User: How can a nanobody grip a site where greasy side chains on beta strands lie among polar and charged ones? The target is a DUF473 domain-containing protein from the TACK group.

Target: MRMEEYKIAVVISSGRAVISLLRYLSPLTSERIAMSLPLEGIVVNAGNAIYISLDIEGTLEGVTNQLKAGEVGMNVERKMMIIALRNIKLDFRATRLGIVREGLEVISAAKTGEKARIERI

Starting nanobody: QVQLQESGGGLVQAGGSLRLSCAASGTISRLFSMGWYRQAPGKEREFVATIIIFLPPKYADSVKGRFTISRDNAKNTVYLQMNSLKPEDTAVYYCAVTLFSGADLKYWGQGTQVTVSS

Computed backbone of the complex, before any changes:
């Protein structure tokens, strides 16, 4: 059985992180993200998570209100990608997108207001 | 083209309370930050409070514990609850916002007067 995924990079001033978007979690949203790249977003570093704006219409699917460290989700209403730095519980429902493969430490150092470039690999 | 409409200013006795509102409208997609600044006569504009989405509010030291900022993202509106007002809080209060849409521009309201009498 073959799992479909899209690999993407999140590039900030200090380096990059590699994320796998896992199609089985969010088939509509992960595909729309991958097909819309490259994009540029604005970082919000909340300490327990990194949020990055995405100007993409997502779909609420693969729904969760929590993410484990290294997991990636999306706030569809706010159009924000969420990279969990710790196990977190969300005050909203999110679409699960995938997982950080590399560079979690790098992305954890991103500064609020910093631009992030999001690219397909 | 962002329009900001402030309201809620006025004259109040020392120790009293006021609630300021600022509604953002026009060509807006999503608000990144919303906040309040103030300017007393003969002084420079100074920071009061700000709220960035998903972050806790930040306050100037002079207002911590007395002022509370909040936002209603559905209405694109920010509020400033001002309690235990002092004569030194007398100023024109300005709303300021920034957008996610790649704009580096800070948008300013026209200001609302707050006067605290002793």
């Amino acid at each position: 059985m073959r799992m479909e995924e899209y690999k993407i990079a999140v590039v900030i001033s200090s380096g990059r992180a590699v994320i796998s978007l896992l199609r089985y979690l969010s088939p509509l949203t992960s595909e729309r993200i991958a097909m819309s790249l490259p994009l540029e977003g604005i970082v919000v570093n909340a300490g327990n998570a990194i949020y990055i704006s995405l100007d993409i219409e997502g779909t609420l699917e693969g729904v969760t209100n929590q993410l484990k460290a290294g997991e990636v989700g999306m706030n569809v209403e706010r159009k924000m990608m969420i990279i969990a730095l710790r196990n977190i519980k969300l005050d909203f429902r999110a679409t699960r997108l995938g997982i950080v493969r590399e560079g979690l430490e790098v992305i954890s150092a991103a500064k609020t207001g910093e631009k992030a470039r999001i690219e397909r690999i | 083209q962002v329009q900001l409409q402030e309201s809620g200013g006025g004259l109040v006795q020392a120790g009293g309370s006021l609630r300021l509102s600022c509604a953002a409208s026009g060509t807006i997609s999503r608000l990144f930050s919303m906040g309040w600044y103030r300017q007393a006569p003969g002084k420079e504009r100074e920071f009061v409070a700000t709220i960035i989405i998903f972050l806790p509010p930040k306050y100037a030291d002079s207002v911590k514990g007395r002022f509370t900022i909040s936002r209603d993202n559905a209405k694109n509106t920010v509020y400033l609850q001002m309690n235990s007002l002092k004569p030194e809080d007398t100023a024109v209060y300005y709303c300021a916002v920034t957008l996610f849409s790649g704009a580096d521009l800070k948008y300013w309201g026209q200001g609302t007067q707050v006067t605290v009498s002793s």

Advisor: It has to cover nonpolar surface without burying charges unpartnered. All structures and binding effects here come from computation, not measurement. Numbering is sequential along each chain, not by an antibody scheme.

User: Is the F32M candidate a poorer binder than the start?

Advisor: Yes, far poorer in the prediction. The binder's Phe32, in CDR1, lies against target Ile42 and Val44, and with methionine no reliable pose emerges. A flexible chain probably covers these branched side chains less well than a ring.

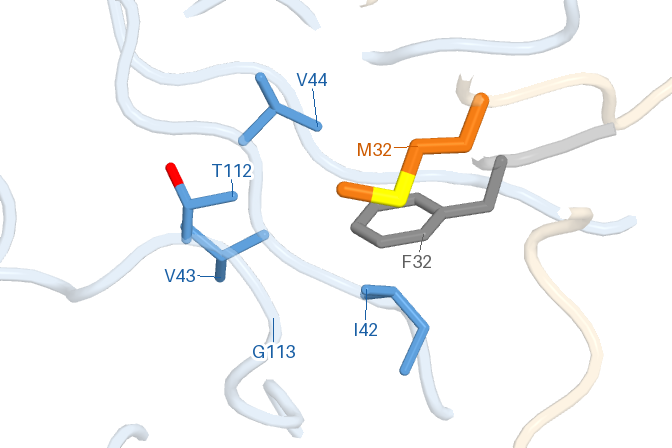
F32M near target Ile42 and Val44, with the old side chain gray, the new one orange and target residues blue. Each close-up shows one of several predicted models, with close polar atoms joined by dashes; the description keeps to bonds found in a majority of the models.

User: Does T98K+K106T reduce binding?

Advisor: No, predicted binding increases, making this the working design. Neither CDR3 position steadily touches the target before or after, but binder Ala103 now meets target Ile42. The loop may settle differently, though neither mutation can be credited alone.

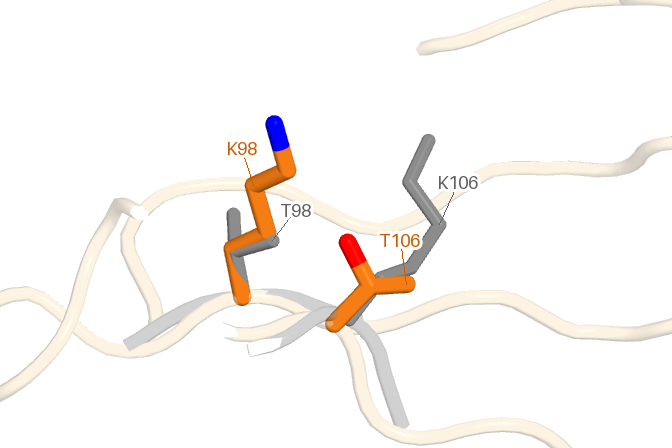
T98K+K106T, with no target residue near enough to draw.

User: Is F32D+F54W bad news for binding?

Advisor: Yes, modelled binding suffers greatly, with no dependable pose. Aspartate brings charge to the position facing target Ile42 and Val44, while tryptophan enlarges the CDR2 ring that rests on target Tyr51, Arg78 and Met80. Either could be responsible.

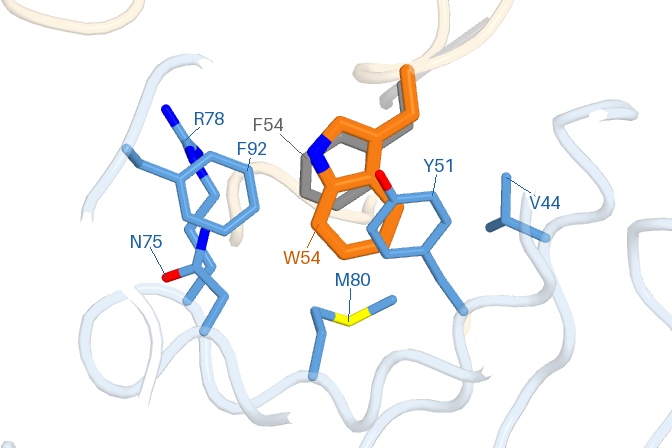
F54W laid onto the earlier pose, near target Tyr51, Arg78 and Met80.

User: Is the I53P candidate a poorer binder than the working design?

Advisor: Yes, it is predicted to be much poorer. Binder Ile53 in CDR2 leans on target Arg78, and the proline version cannot be placed confidently. Proline restricts the backbone, which this design's loop may not accommodate.

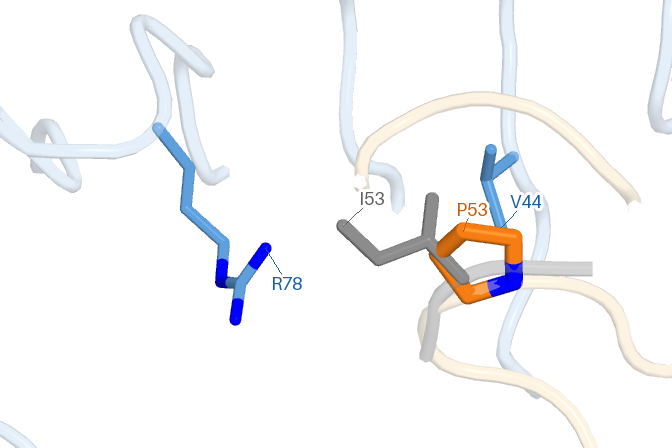
I53P laid onto the earlier pose, near target Val44 and Arg78.

User: Does I52P+D104T reduce binding?

Advisor: Yes, computed binding falls sharply, leaving no trustworthy pose. Binder Ile52 touches target Val44 and Thr112, and binder Asp104 forms a salt bridge with target Lys115. A distorted CDR2, the missing charge or both could explain the fall.

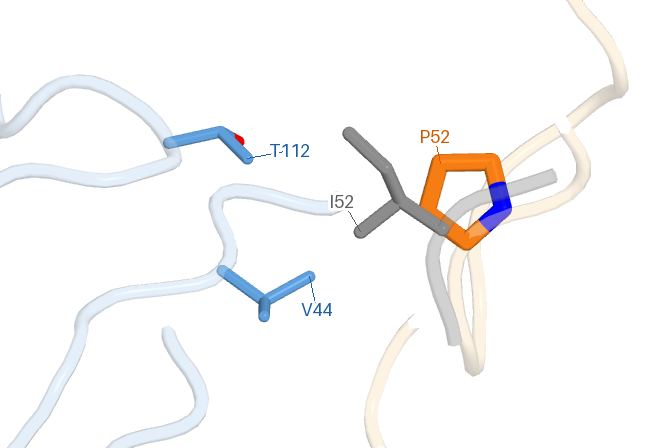
I52P beside target Val44 and Thr112.

User: Is F32L+I53M bad news?

Advisor: Yes, predicted binding suffers. Binder Met53 keeps isoleucine's contact with target Arg78, but binder Leu32 only grazes target Ile42 and Val44. That suggests leucine lacks the ring's reach, although the pair does not isolate it.

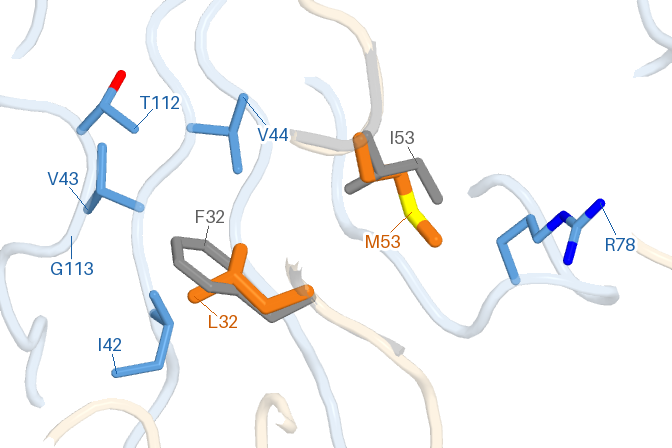
F32L+I53M near target Ile42, Val44 and Arg78.

User: Is the F32P+L55I candidate a poorer binder?

Advisor: Yes, far poorer as modelled, with no convincing pose. Proline removes the ring over target Ile42 and Val44. Isoleucine shifts the branching of binder Leu55, which covers target Val44, Ala46 and Thr112. Their effects cannot be separated.

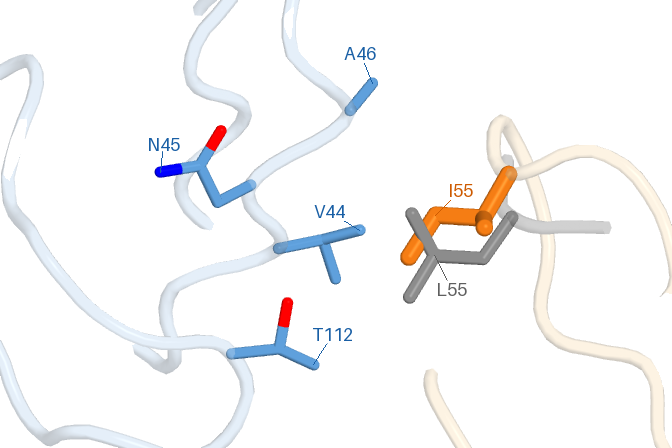
L55I near target Val44, Ala46 and Thr112.

User: Does R30Y reduce binding?

Advisor: Yes, it is expected to. Binder Arg30 in CDR1 hydrogen-bonds to the backbone of target Arg78 and lies along that residue and Lys79. Tyrosine touches target Asp55 and Lys79 without that bond, plausibly the main cost. Binder Phe100 gains contact with target Val44, while binder Ala103 leaves target Ile42.

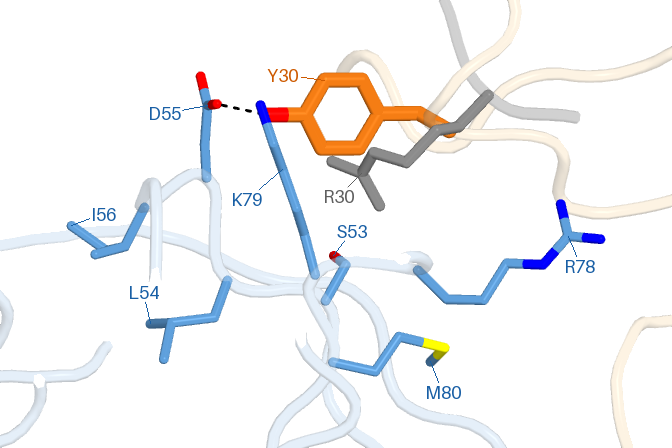
R30Y near target Asp55, Arg78 and Lys79.

User: Is L31I+L105K bad news for binding?

Advisor: No, good news: predicted binding rises, and both mutations join the working design. Neither position, in CDR1 and CDR3 respectively, holds a steady target contact before or after, so contacts do not explain the gain.

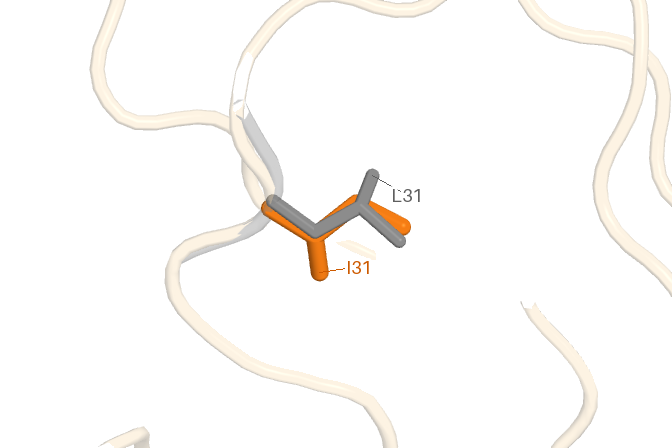
L31I, with no target residue near enough to draw.

User: On this background, is the I53P candidate a poorer binder?

Advisor: No, it is now a better predicted binder and is kept. Where isoleucine rests on target Arg78, proline only brushes it and Val44. Binder Phe54 gains target Phe92, while binder Ile52 and Leu55 release target Thr112. Only L31I+L105K distinguishes this from the earlier I53P candidate, so proline's effect apparently depends on the surrounding sequence, perhaps through loop shape.

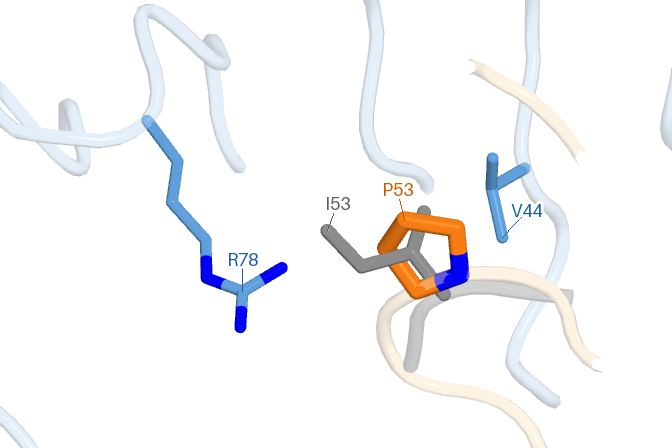
I53P beside target Val44 and Arg78.

User: Does D104W reduce binding?

Advisor: Yes, severely in the prediction, and no reliable pose remains. Binder Asp104 has no steady target contact in the working design, so lost contacts offer no explanation. Tryptophan's bulk or the missing charge might disturb CDR3.

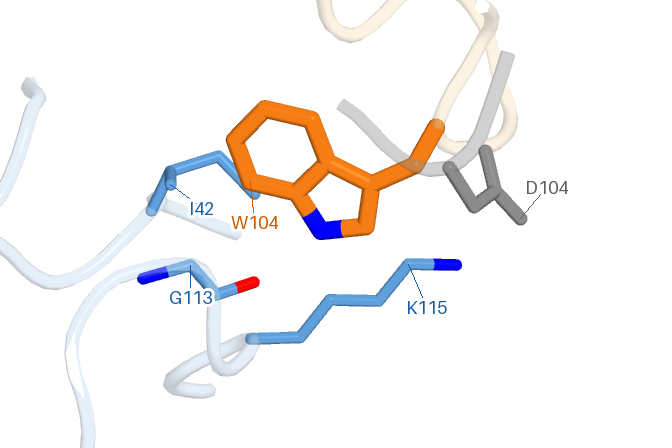
D104W laid onto the earlier pose, near target Ile42, Gly113 and Lys115.

User: Is L55A bad news?

Advisor: Yes, computed binding suffers. Binder Leu55 covers target Val44 and Ala46, whereas alanine scarcely reaches Val44. Binder Ile52 regains target Thr112, but that seems too little to replace the lost nonpolar contact.

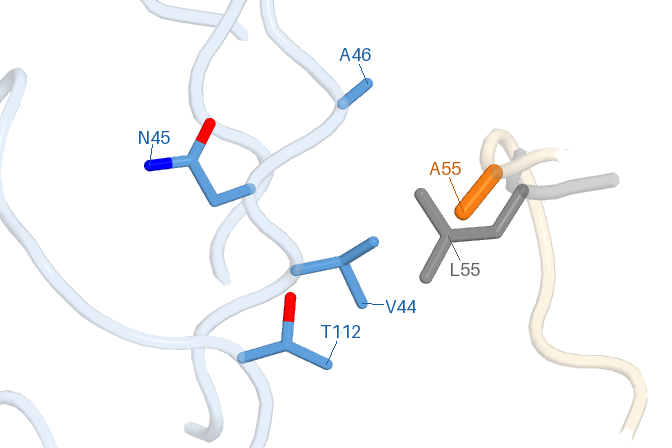
L55A near target Val44, Ala46 and Thr112.

User: Is R30Y a poorer binder when made in the current working design?

Advisor: Yes, much poorer by prediction. Binder Arg30 now hydrogen-bonds to the backbones of target Leu54 and Arg78, while tyrosine merely rests against target Arg78 and Met80. Binder Phe32 also loses target Thr112 and Gly113, though binder Leu55 picks up that threonine. Tyrosine presumably cannot replace arginine's several hydrogen-bond donors.

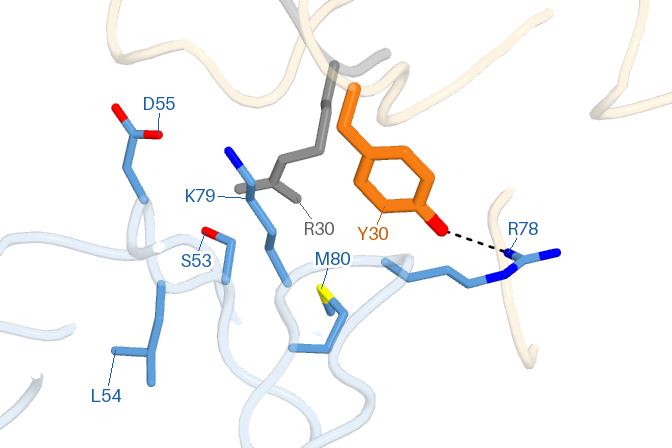
R30Y near target Leu54, Arg78 and Met80.

User: Does R30M+I52L reduce binding?

Advisor: Yes, modelled binding drops steeply. Methionine touches target Arg78, but its side chain cannot donate either hydrogen bond. At binder position 52, isoleucine's contact with target Val44 gives way to a glancing one with target Thr112. Both losses may contribute.

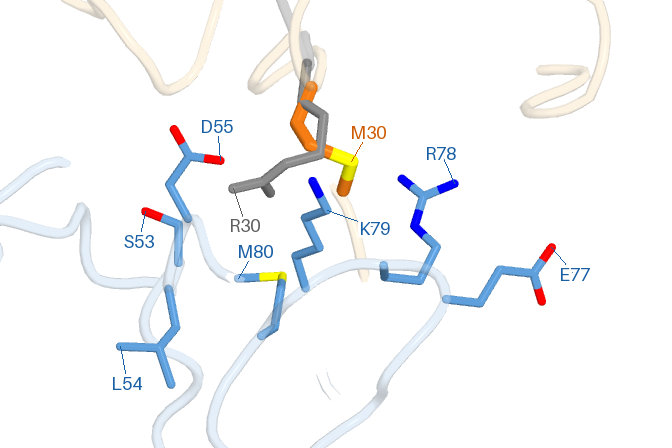
R30M near target Leu54, Arg78 and Lys79.

User: Is F100K bad news for binding?

Advisor: Yes, predicted binding suffers badly, with no credible pose. Binder Phe100 in CDR3 sits on target Ile42, Ser53 and Met80. Lysine would bring a charge onto this largely nonpolar patch, near the target's positive Arg78 and Lys79, which is probably costly.

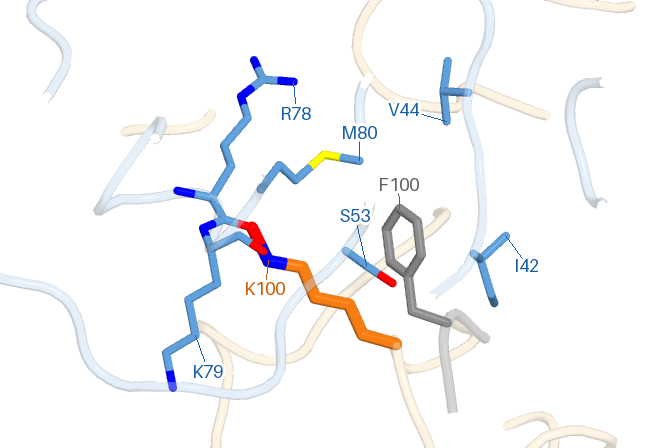
F100K near target Ile42, Ser53 and Met80.

User: Is the F54L+D104Q candidate a poorer binder?

Advisor: Yes, a poorer one as computed. Binder Leu54 keeps target Tyr51 and Met80 but loses the ring's contacts with target Arg78 and Phe92. Binder position 104 makes no steady contact either way, so the smaller leucine is the likelier cause, though unproven.

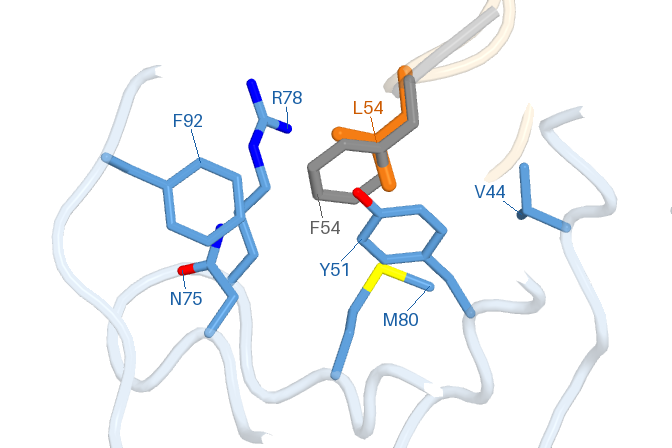
F54L near target Tyr51, Arg78, Met80 and Phe92.

User: Does F32Y+F54A reduce binding?

Advisor: Yes, the predicted loss is large, and the pose becomes uncertain. Tyrosine adds a hydroxyl to the ring against target Ile42, Val44, Thr112 and Gly113. Alanine removes the ring against target Tyr51, Arg78, Met80 and Phe92. Either a buried polar group or an emptied space could account for it.

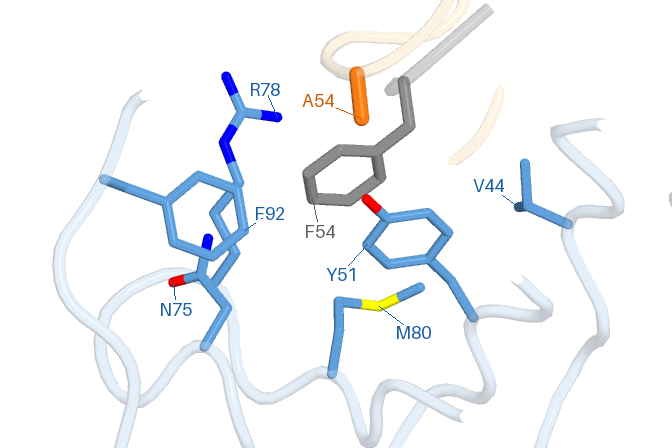
F54A laid onto the earlier pose, near target Tyr51, Arg78, Met80 and Phe92.

User: Which design comes out best overall?

Advisor: The one carrying L31I+I53P+T98K+L105K+K106T. It is predicted to bind far better than the start, with moderate confidence in its interface.

Final nanobody: QVQLQESGGGLVQAGGSLRLSCAASGTISRIFSMGWYRQAPGKEREFVATIIPFLPPKYADSVKGRFTISRDNAKNTVYLQMNSLKPEDTAVYYCAVKLFSGADKTYWGQGTQVTVSS

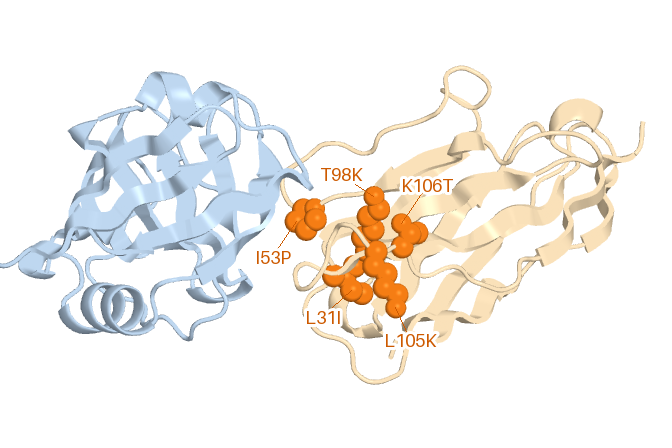
The final complex, with the target pale blue, the binder pale orange and side chains that differ from the start as orange spheres.

User: What does this target want from a binder?

Advisor: The predictions favor three binder phenylalanines: Phe32 over target Ile42 and Val44, Phe54 against target Tyr51, Arg78, Met80 and Phe92, and Phe100 on target Ile42, Ser53 and Met80. The binder's aliphatic Ile52 and Leu55 extend the cover around target Val44, and its Arg30 supplies hydrogen bonds to the target backbone.

They disfavor shrinking or charging those hydrophobic side chains, replacing Arg30, or putting tryptophan at binder position 104, though some of that evidence comes from paired mutations. The predicted gains come from positions with little direct contact, and proline at binder position 53 helps only with L31I+L105K in place.